Mutating a minibinder against a DUF7344 domain-containing protein

The target is a DUF7344 domain-containing protein from Natronobacterium, possibly a single domain of it: MCNDAIEFDTLLDLCRHVRRRVVLGVFIDRSESTTVTALAEAVVEHDCDASATPRTGRTNATIALSHRHLPKLDSAGLLEYDSTNHLVTPTSTFDRWKPQIGAIVEADPELETPIDL

The starting binder is a 94-residue miniprotein: GLKVELEFEYDEEDDKKIVGVFLQLYDEGGNPIAYVYAEVEFKDDNELKYRIKALKKVEKLLEEEIKKSKKLKKYYEIMKEKLKEFIEEAEKEQ

Predicted structure:
């Protein structure tokens, strides 16, 4: 019988990428479904580390979220990614780890928190 | 006319470097019509080698989409024709 809850080391791995931290940060203060487009706007707005990641347009952020980051978060069970309707929703697993996620996002000196839509 | 754009994005995950390739088709108004995305892992420092590998992976995905899609087939064929030019230019630099 597999345990469907994620491990803390998995959570840390999910949080290693700045774009995933922005996405997770959006859901700290909201529990409703959010569009991929709105998440891409948040990513573009907060992706300001010119030395590590070149700035990308909203179209490229949407594509990278859709093909890499959102599937990874969905596979881990932290967010539900409805690729047909372009909607992302936090799960009960997110809610369980929310204090840890919030602490990680707030500790990032490159992000301005709270992350608003 | 229609505009085909190519962009590379470099990233790192779990101490592995990757290059992502965005091939995007836009109409005259700048609205996106279709895209293909692929990424490959760098196994050494030869950036151009891995960009070419990623472009060829996009080419294979386009060939698959052309076989599957009747609605977007003409757009994918336009993208594939332009992609051949991008690959040829990249290979000249090797």
């Amino acid at each position: 019988m597999c345990n469907d809850a994620i491990e803390f080391d998995t959570l840390l791995d999910l949080c290693r990428h700045v774009r995933r931290r922005v996405v997770l940060g959006v859901f700290i203060d909201r529990s409703e479904s959010t569009t991929v487009t709105a998440l891409a706007e948040a990513v573009v707005e907060h992706d300001c580390d010119a030395s590590a990641t070149p700035r990308t347009g909203r179209t490229n952020a949407t594509i990278a979220l859709s093909h890499r980051h959102l599937p990874k978060l969905d596979s881990a069970g932290l967010l539900e990614y409805d690729s047909t309707n372009h909607l992302v929703t936090p799960t009960s697993t997110f809610d369980r780890w929310k204090p840890q996620i919030g602490a990680i996002v707030e500790a990032d000196p490159e992000l301005e928190t709270p992350i608003d839509l | 006319g229609l505009k085909v754009e190519l962009e590379f994005e470099y990233d790192e995950e779990d101490d592995k470097k990757i290059v992502g390739v965005f091939l995007q088709l836009y109409d005259e108004g700048g609205n996106p019509i279709a895209y293909v995305y692929a990424e490959v892992e760098f196994k050494d420092d030869n950036e151009l080698k891995y960009r070419i590998k990623a472009l060829k992976k996009v080419e294979k995905l386009l060939e698959e989409e052309i076989k599957k899609s009747k609605k977007l087939k003409k757009y994918y064929e336009i993208m594939k024709e332009k992609l051949k030019e991008f690959i040829e230019e990249a290979e000249k630099e090797q």

Nothing here has been assayed; the structures and all effects on binding are model predictions.

1. According to the prediction, E9Y, D11A and Y26I make the binder far worse at holding the target than its parent, the best design so far. In the parent's first strand, Glu9 forms salt bridges with target Arg19 and Arg68, while Asp11 pairs with Arg68 and hydrogen-bonds to His17. Tyr26, on the second strand, only grazes target Thr59. The mutant cannot be placed reliably, and losing two carboxylates from a basic patch is the likeliest reason.

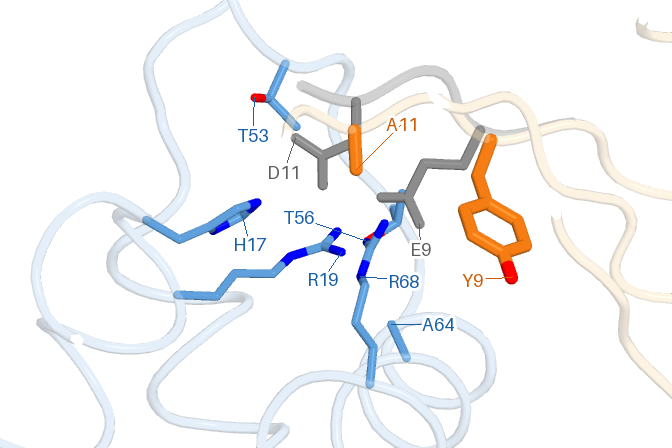
E9Y and D11A, laid onto the parent's pose by target His17, Arg19 and Arg68, with old side chains gray, new ones orange and target residues blue. Only one of the repeated predictions is pictured each time, with dashes for its possible hydrogen bonds; some don't hold up in repeat predictions, and the text doesn't count them.

2. Versus the parent, the D14N, I18R, F22Y mutant is probably the weaker binder. Its position on the target is uncertain. Loop residue Asp14 has no steady partner, but on the second strand Ile18 lies against target Arg68 and Phe22 against Asn60 and Ile63. An arginine facing Arg68 could be repelled, and a tyrosine hydroxyl may fit poorly beside Ile63, but we cannot separate these effects.

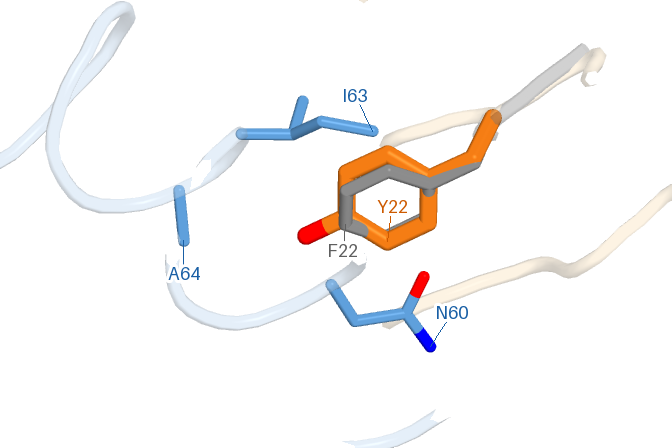
F22Y with target Asn60, Ile63 and Ala64.

3. With D15Q and Y35T, binding is expected to fall far below the parent's. No convincing pose emerges. Glutamine cannot keep the salt bridge from the binder's loop residue Asp15 to target Arg16. On the third strand, Tyr35 covers target Ile63 and His67 and hydrogen-bonds to the histidine, and threonine is presumably too short for either job.

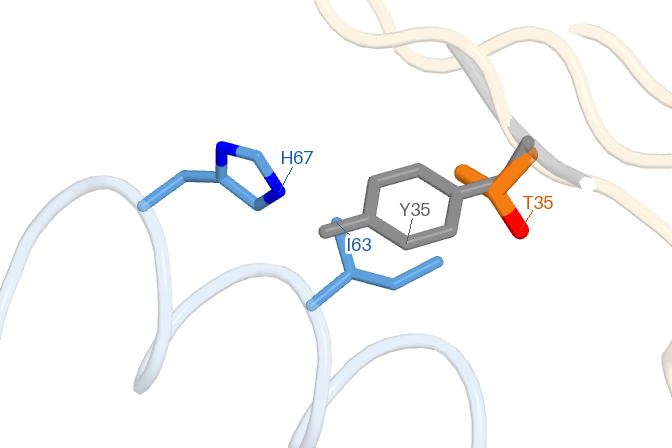
Y35T with target Ile63 and His67.

4. E13L is predicted to improve the binder's hold on the target. At the end of the first strand, Glu13 forms a salt bridge with target Arg20; leucine instead rests against the target's Asp13, Leu14 and Lys72. Binder Glu9 gains hydrogen bonds to His17 and His69, and the backbone of Tyr10 gains one to His17. The Glu9–Arg68 and Asp15–Arg16 salt bridges and the Asp11–His17 hydrogen bond go, but the new packing and rearranged bonds apparently outweigh them. This mutant becomes the parent.

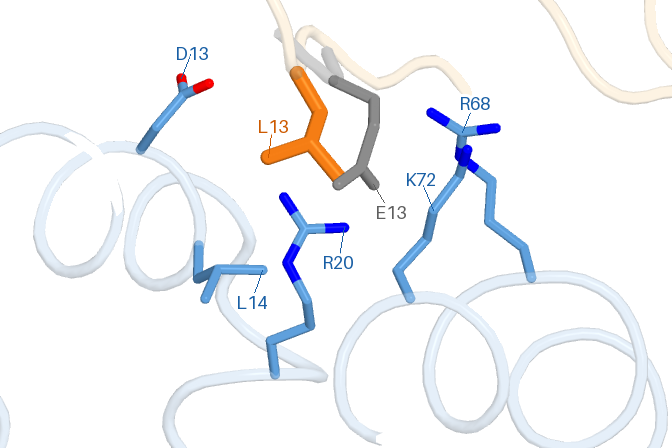
E13L with target Asp13, Leu14, Arg20 and Lys72, the old binder laid onto the new pose.

5. Against this parent, the E5R, L13V, Y37D mutant is probably a much weaker binder. The model cannot settle on a complex. Glu5, on the first strand, only brushes target Thr56, but the other mutations disturb real packing. Valine has less reach than Leu13 toward target Leu14, and aspartate strips away the third-strand ring that Tyr37 lays on Ile63 and His67. Either loss could contribute, as could the added positive charge.

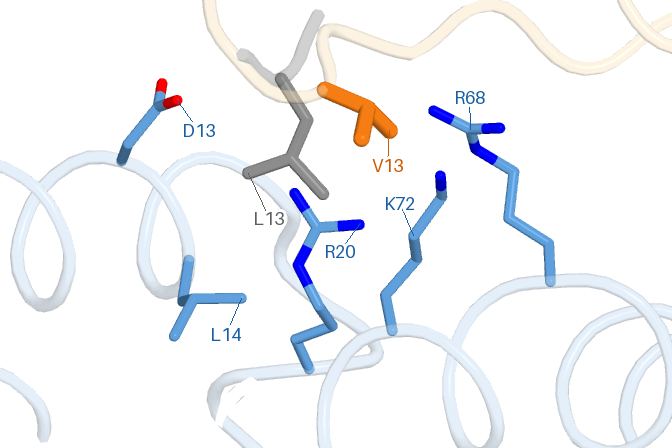
L13V, laid onto the parent's pose near target Asp13, Leu14 and Lys72.

6. Once E9P is introduced, binding is expected to drop sharply. There is no trustworthy pose. Binder Glu9 hydrogen-bonds to target His17 and His69 and pairs with Arg19, none of which a proline side chain can do. Proline also lacks the backbone NH that strands use to pair, so the damage may extend to the sheet itself.

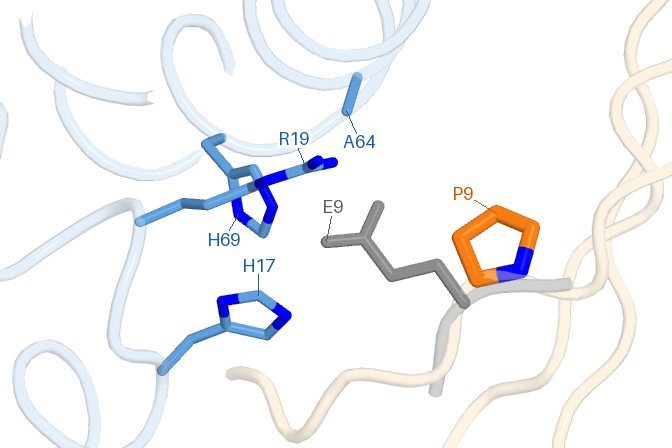
E9P, laid onto the parent's pose by target His17, Arg19 and His69.

7. According to the prediction, E39D weakens the binder's hold. From the third strand, Glu39 lies against target Arg68 and forms a salt bridge with it, whereas aspartate scarcely reaches it. The charge is the same, so the missing methylene seems to be what matters.

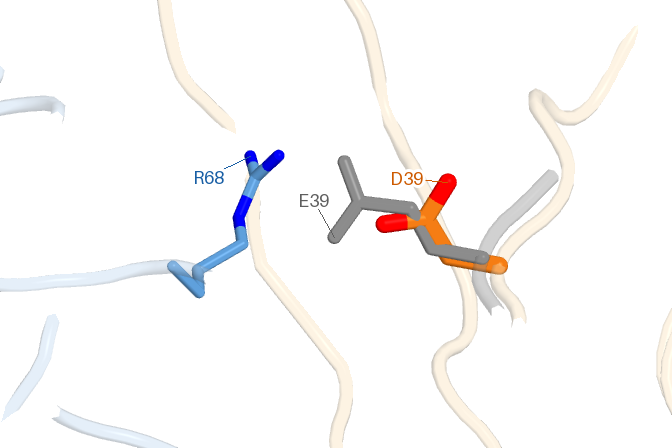
E39D with target Arg68.

8. Compared with the parent, the Y10W, D11G mutant probably binds far more weakly. Its docking is unresolved. Binder Tyr10 hydrogen-bonds to target His17 through its backbone, which tryptophan could in principle preserve. That makes D11G the stronger suspect, since it removes packing on His17 and salt bridges to Arg20 and Arg68, and glycine may loosen the strand.

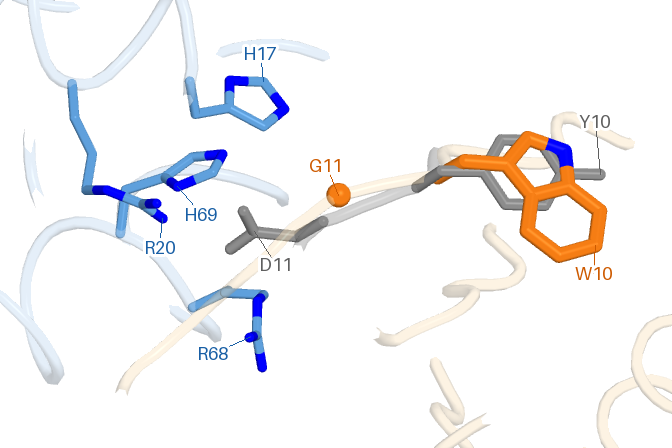
Y10W and D11G, laid onto the parent's pose by target His17, Arg20 and Arg68.

9. With E9S and Q24N, we expect a large decrease in binding. The mutant finds no dependable position. Serine lacks the charge and length with which Glu9 engages target Arg19, His17 and His69. On the second strand, Gln24 hydrogen-bonds to target Asn60 and leans on Ile63, and asparagine may fall short of both.

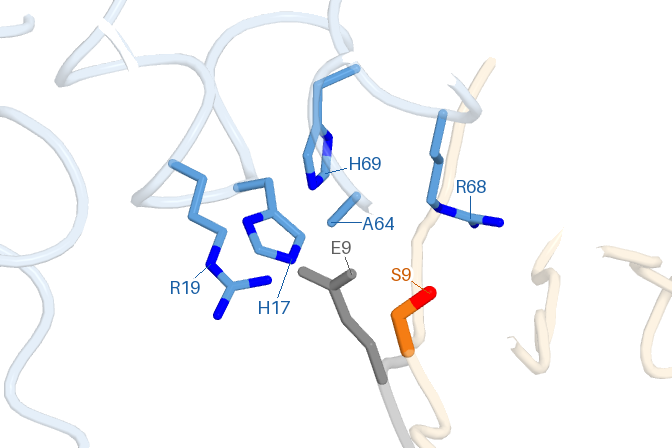
E9S with target His17, Arg19 and His69.

10. The model has E9L, L13F and D15N making the binder worse at holding the target. Leu9 packs against target Ala64 and Arg68 but gives up the glutamate's salt bridge and hydrogen bonds. Phe13 meets the same target residues as Leu13 (Asp13, Leu14 and Lys72), and Asn15 loses only a glancing contact. The polar contacts of Glu9 look like the main loss, in keeping with the earlier mutants there.

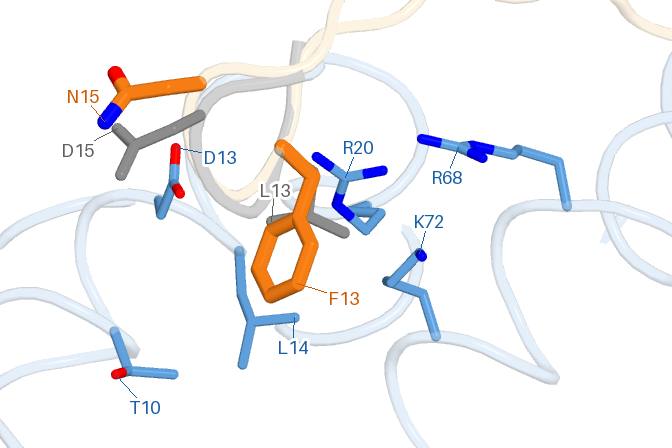
L13F and D15N near target Asp13, Leu14 and Lys72.

11. Versus the parent, the G20E, Y26F mutant is probably the stronger binder. Both sites are on the second strand. Gly20 has no steady contact, and Glu20 just reaches target Ala64 and Arg68. Tyr26 skims Thr56, Thr59 and Asn60, whereas Phe26 settles on Arg55. Binder Glu5 gains a salt bridge to Arg55, Phe22 packing on Asn60, and Gln24 a hydrogen bond to Thr59, while the hydrogen bonds from Glu7 to Asn60 and from Glu9 to the histidines disappear. Better seating around Arg55 may explain the gain, though neither mutation can be credited alone. Both are carried forward.

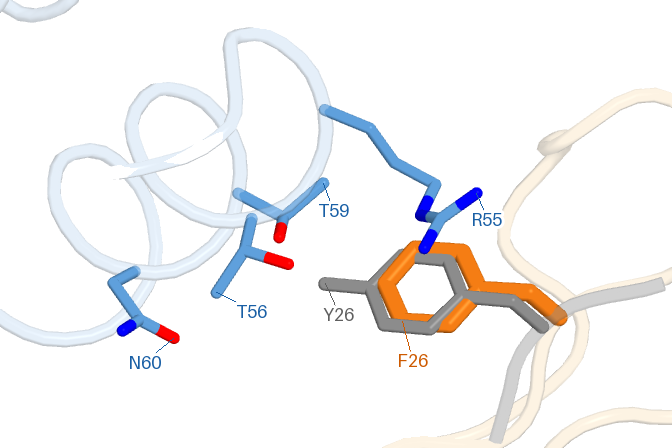
Y26F with target Arg55, Thr56, Thr59 and Asn60.

12. With E7G, binding is expected to stay about level. In this parent, first-strand Glu7 hardly touches target Asn60, so glycine has little to lose. Binder Glu9 also comes near the like-charged target Asp49, at no evident net cost. The parent is kept.

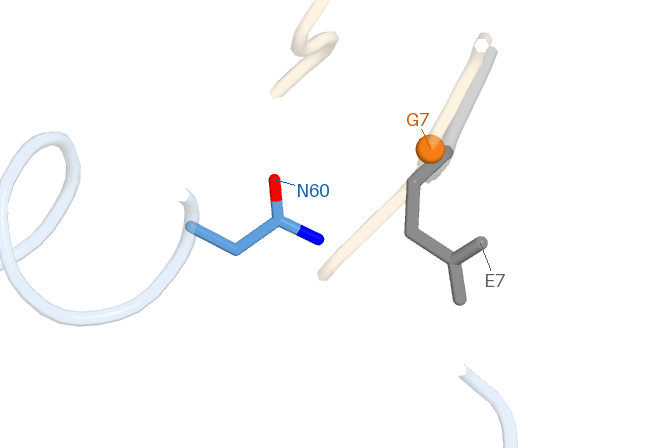
E7G with target Asn60.

13. According to the prediction, E5K and I18D leave the binder much worse at holding the target. Lys5 loses both the salt bridge of Glu5 to target Arg55 and its hydrogen bond to Thr56, and the Phe26–Arg55 and Gln24–Thr59 contacts go too. Asp18 stays against Arg68, as Ile18 does, and adds a salt bridge, as does binder Glu20. I suspect the charge reversal unseats the Arg55 end, and extra pairing with Arg68 cannot compensate.

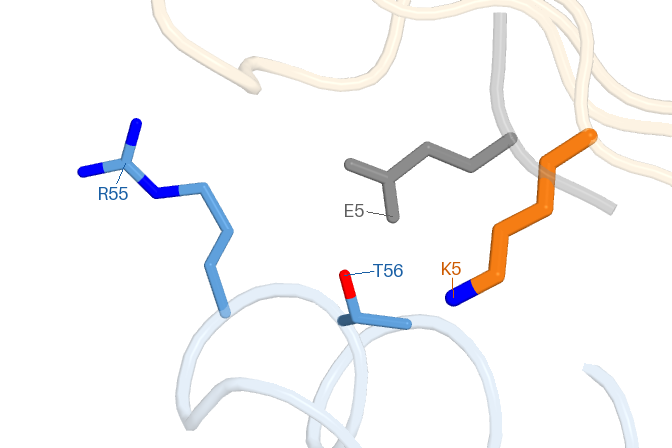
E5K with target Arg55 and Thr56.

14. Relative to the parent, the D11V, F22L mutant is probably far weaker. No binding mode is well supported. Valine cannot reproduce the salt bridges from Asp11 to target Arg20 and Arg68, and leucine offers less surface than Phe22 to Asn60, Ile63 and Ala64. Every replacement of Asp11 so far has been predicted to do badly, though always alongside other mutations.

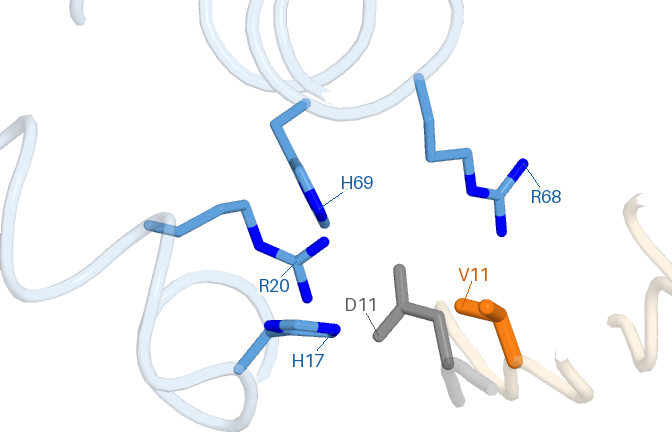
D11V with target His17, Arg20 and Arg68.

15. Once E7S, L13D and P32V are introduced, binding is expected to increase. Ser7 turns a marginal contact with target Asn60 into a hydrogen bond, and loop residue Val32 rests on Thr59 just as the proline does. Binder Asp13 trades the leucine's packing around target Leu14 for contact with His17 and salt bridges to Arg20 and Arg68. Binder Glu9 leaves Arg19 to pack on and hydrogen-bond to Asn60; Asp11 loses its Arg20 bridge and Arg68 packing but hydrogen-bonds to His17. Since leucine outperformed glutamate at position 13, charge alone is unlikely to be the explanation; the shorter acid may fit better, or the other mutations may supply the gain. All three are carried forward.

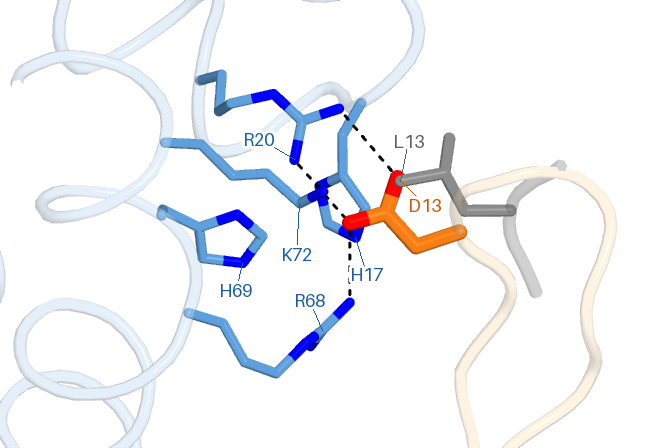
L13D with target His17, Arg20, Arg68 and Lys72, the old binder laid onto the new pose.

16. The prediction is that S7T, D14N and Q24S loosen the binder's hold. Thr7 keeps the hydrogen bond to target Asn60, but Asn14 forfeits the salt bridge Asp14 now makes with Lys72. Ser24 only grazes Thr59 and Ile63, losing the glutamine's hydrogen bonds to Thr59 and Asn60. The Glu9–Asn60 and Glu39–Arg68 packing also goes, and a restored Glu9–Arg19 bridge and Phe22 packing on Ala64 apparently do not make up the difference.

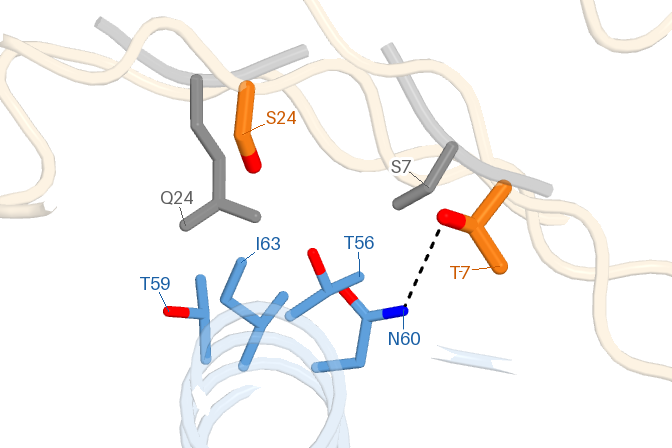
Q24S and S7T with target Thr59, Asn60 and Ile63.

17. Versus the parent, the K3E mutant is probably an equally good binder. Early in the first strand, Lys3 sits close to the like-charged target Arg55. Glutamate turns this into a salt bridge, and binder Glu5 gains packing on Thr56. The contacts do not explain why this brings no clear benefit, and the parent stays.

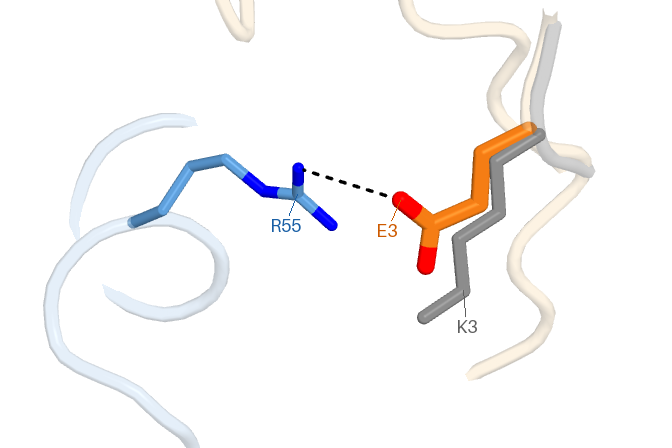
K3E with target Arg55.

The best design is mutant 15, which differs from the start by E7S, E13D, G20E, Y26F and P32V. It is predicted to bind far better than the starting design, with a confidently modelled interface.

Its sequence is: GLKVELSFEYDEDDDKKIVEVFLQLFDEGGNVIAYVYAEVEFKDDNELKYRIKALKKVEKLLEEEIKKSKKLKKYYEIMKEKLKEFIEEAEKEQ

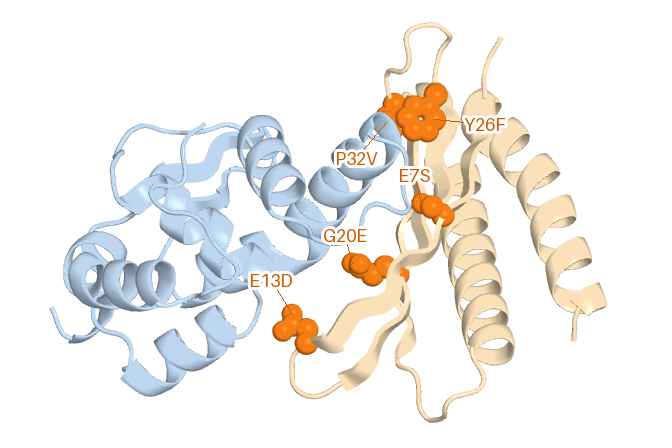
The whole final complex, with the target pale blue, the binder pale orange and side chains that differ from the start as orange spheres.

The predictions favor a sheet that lays acids against this target's basic, largely helical face. Binder Asp11, Asp13 and Glu20 pair with target Arg68, and Asp13 also with Arg20; Asp14 meets Lys72, Asp15 meets Arg16, and Glu5 meets Arg55. Position 13 can also work through leucine packing. Length counts as well as charge: position 39 prefers glutamate to aspartate, and position 9 does best as glutamate even as its partners shift.

Between the charges, the predictions favor aromatic rings and hydrogen-bonding side chains. Phe22, Tyr35 and Tyr37 cover target Ile63, the tyrosines also meet His67, and Phe26 rests on Arg55, while Ile18 lies against Arg68. Gln24 bonds to Thr59 and Asn60, and Ser7 to Asn60, although positions 7 and 3 appear tolerant.

The things to avoid are proline at position 9, loss of the acid at 9 or 11, positive charge at 5 or 18, and smaller side chains at 22, 24, 35, 37 or 39. Only the proline and the shortening at 39 were isolated; the other warnings are inferred from mutants with several changes.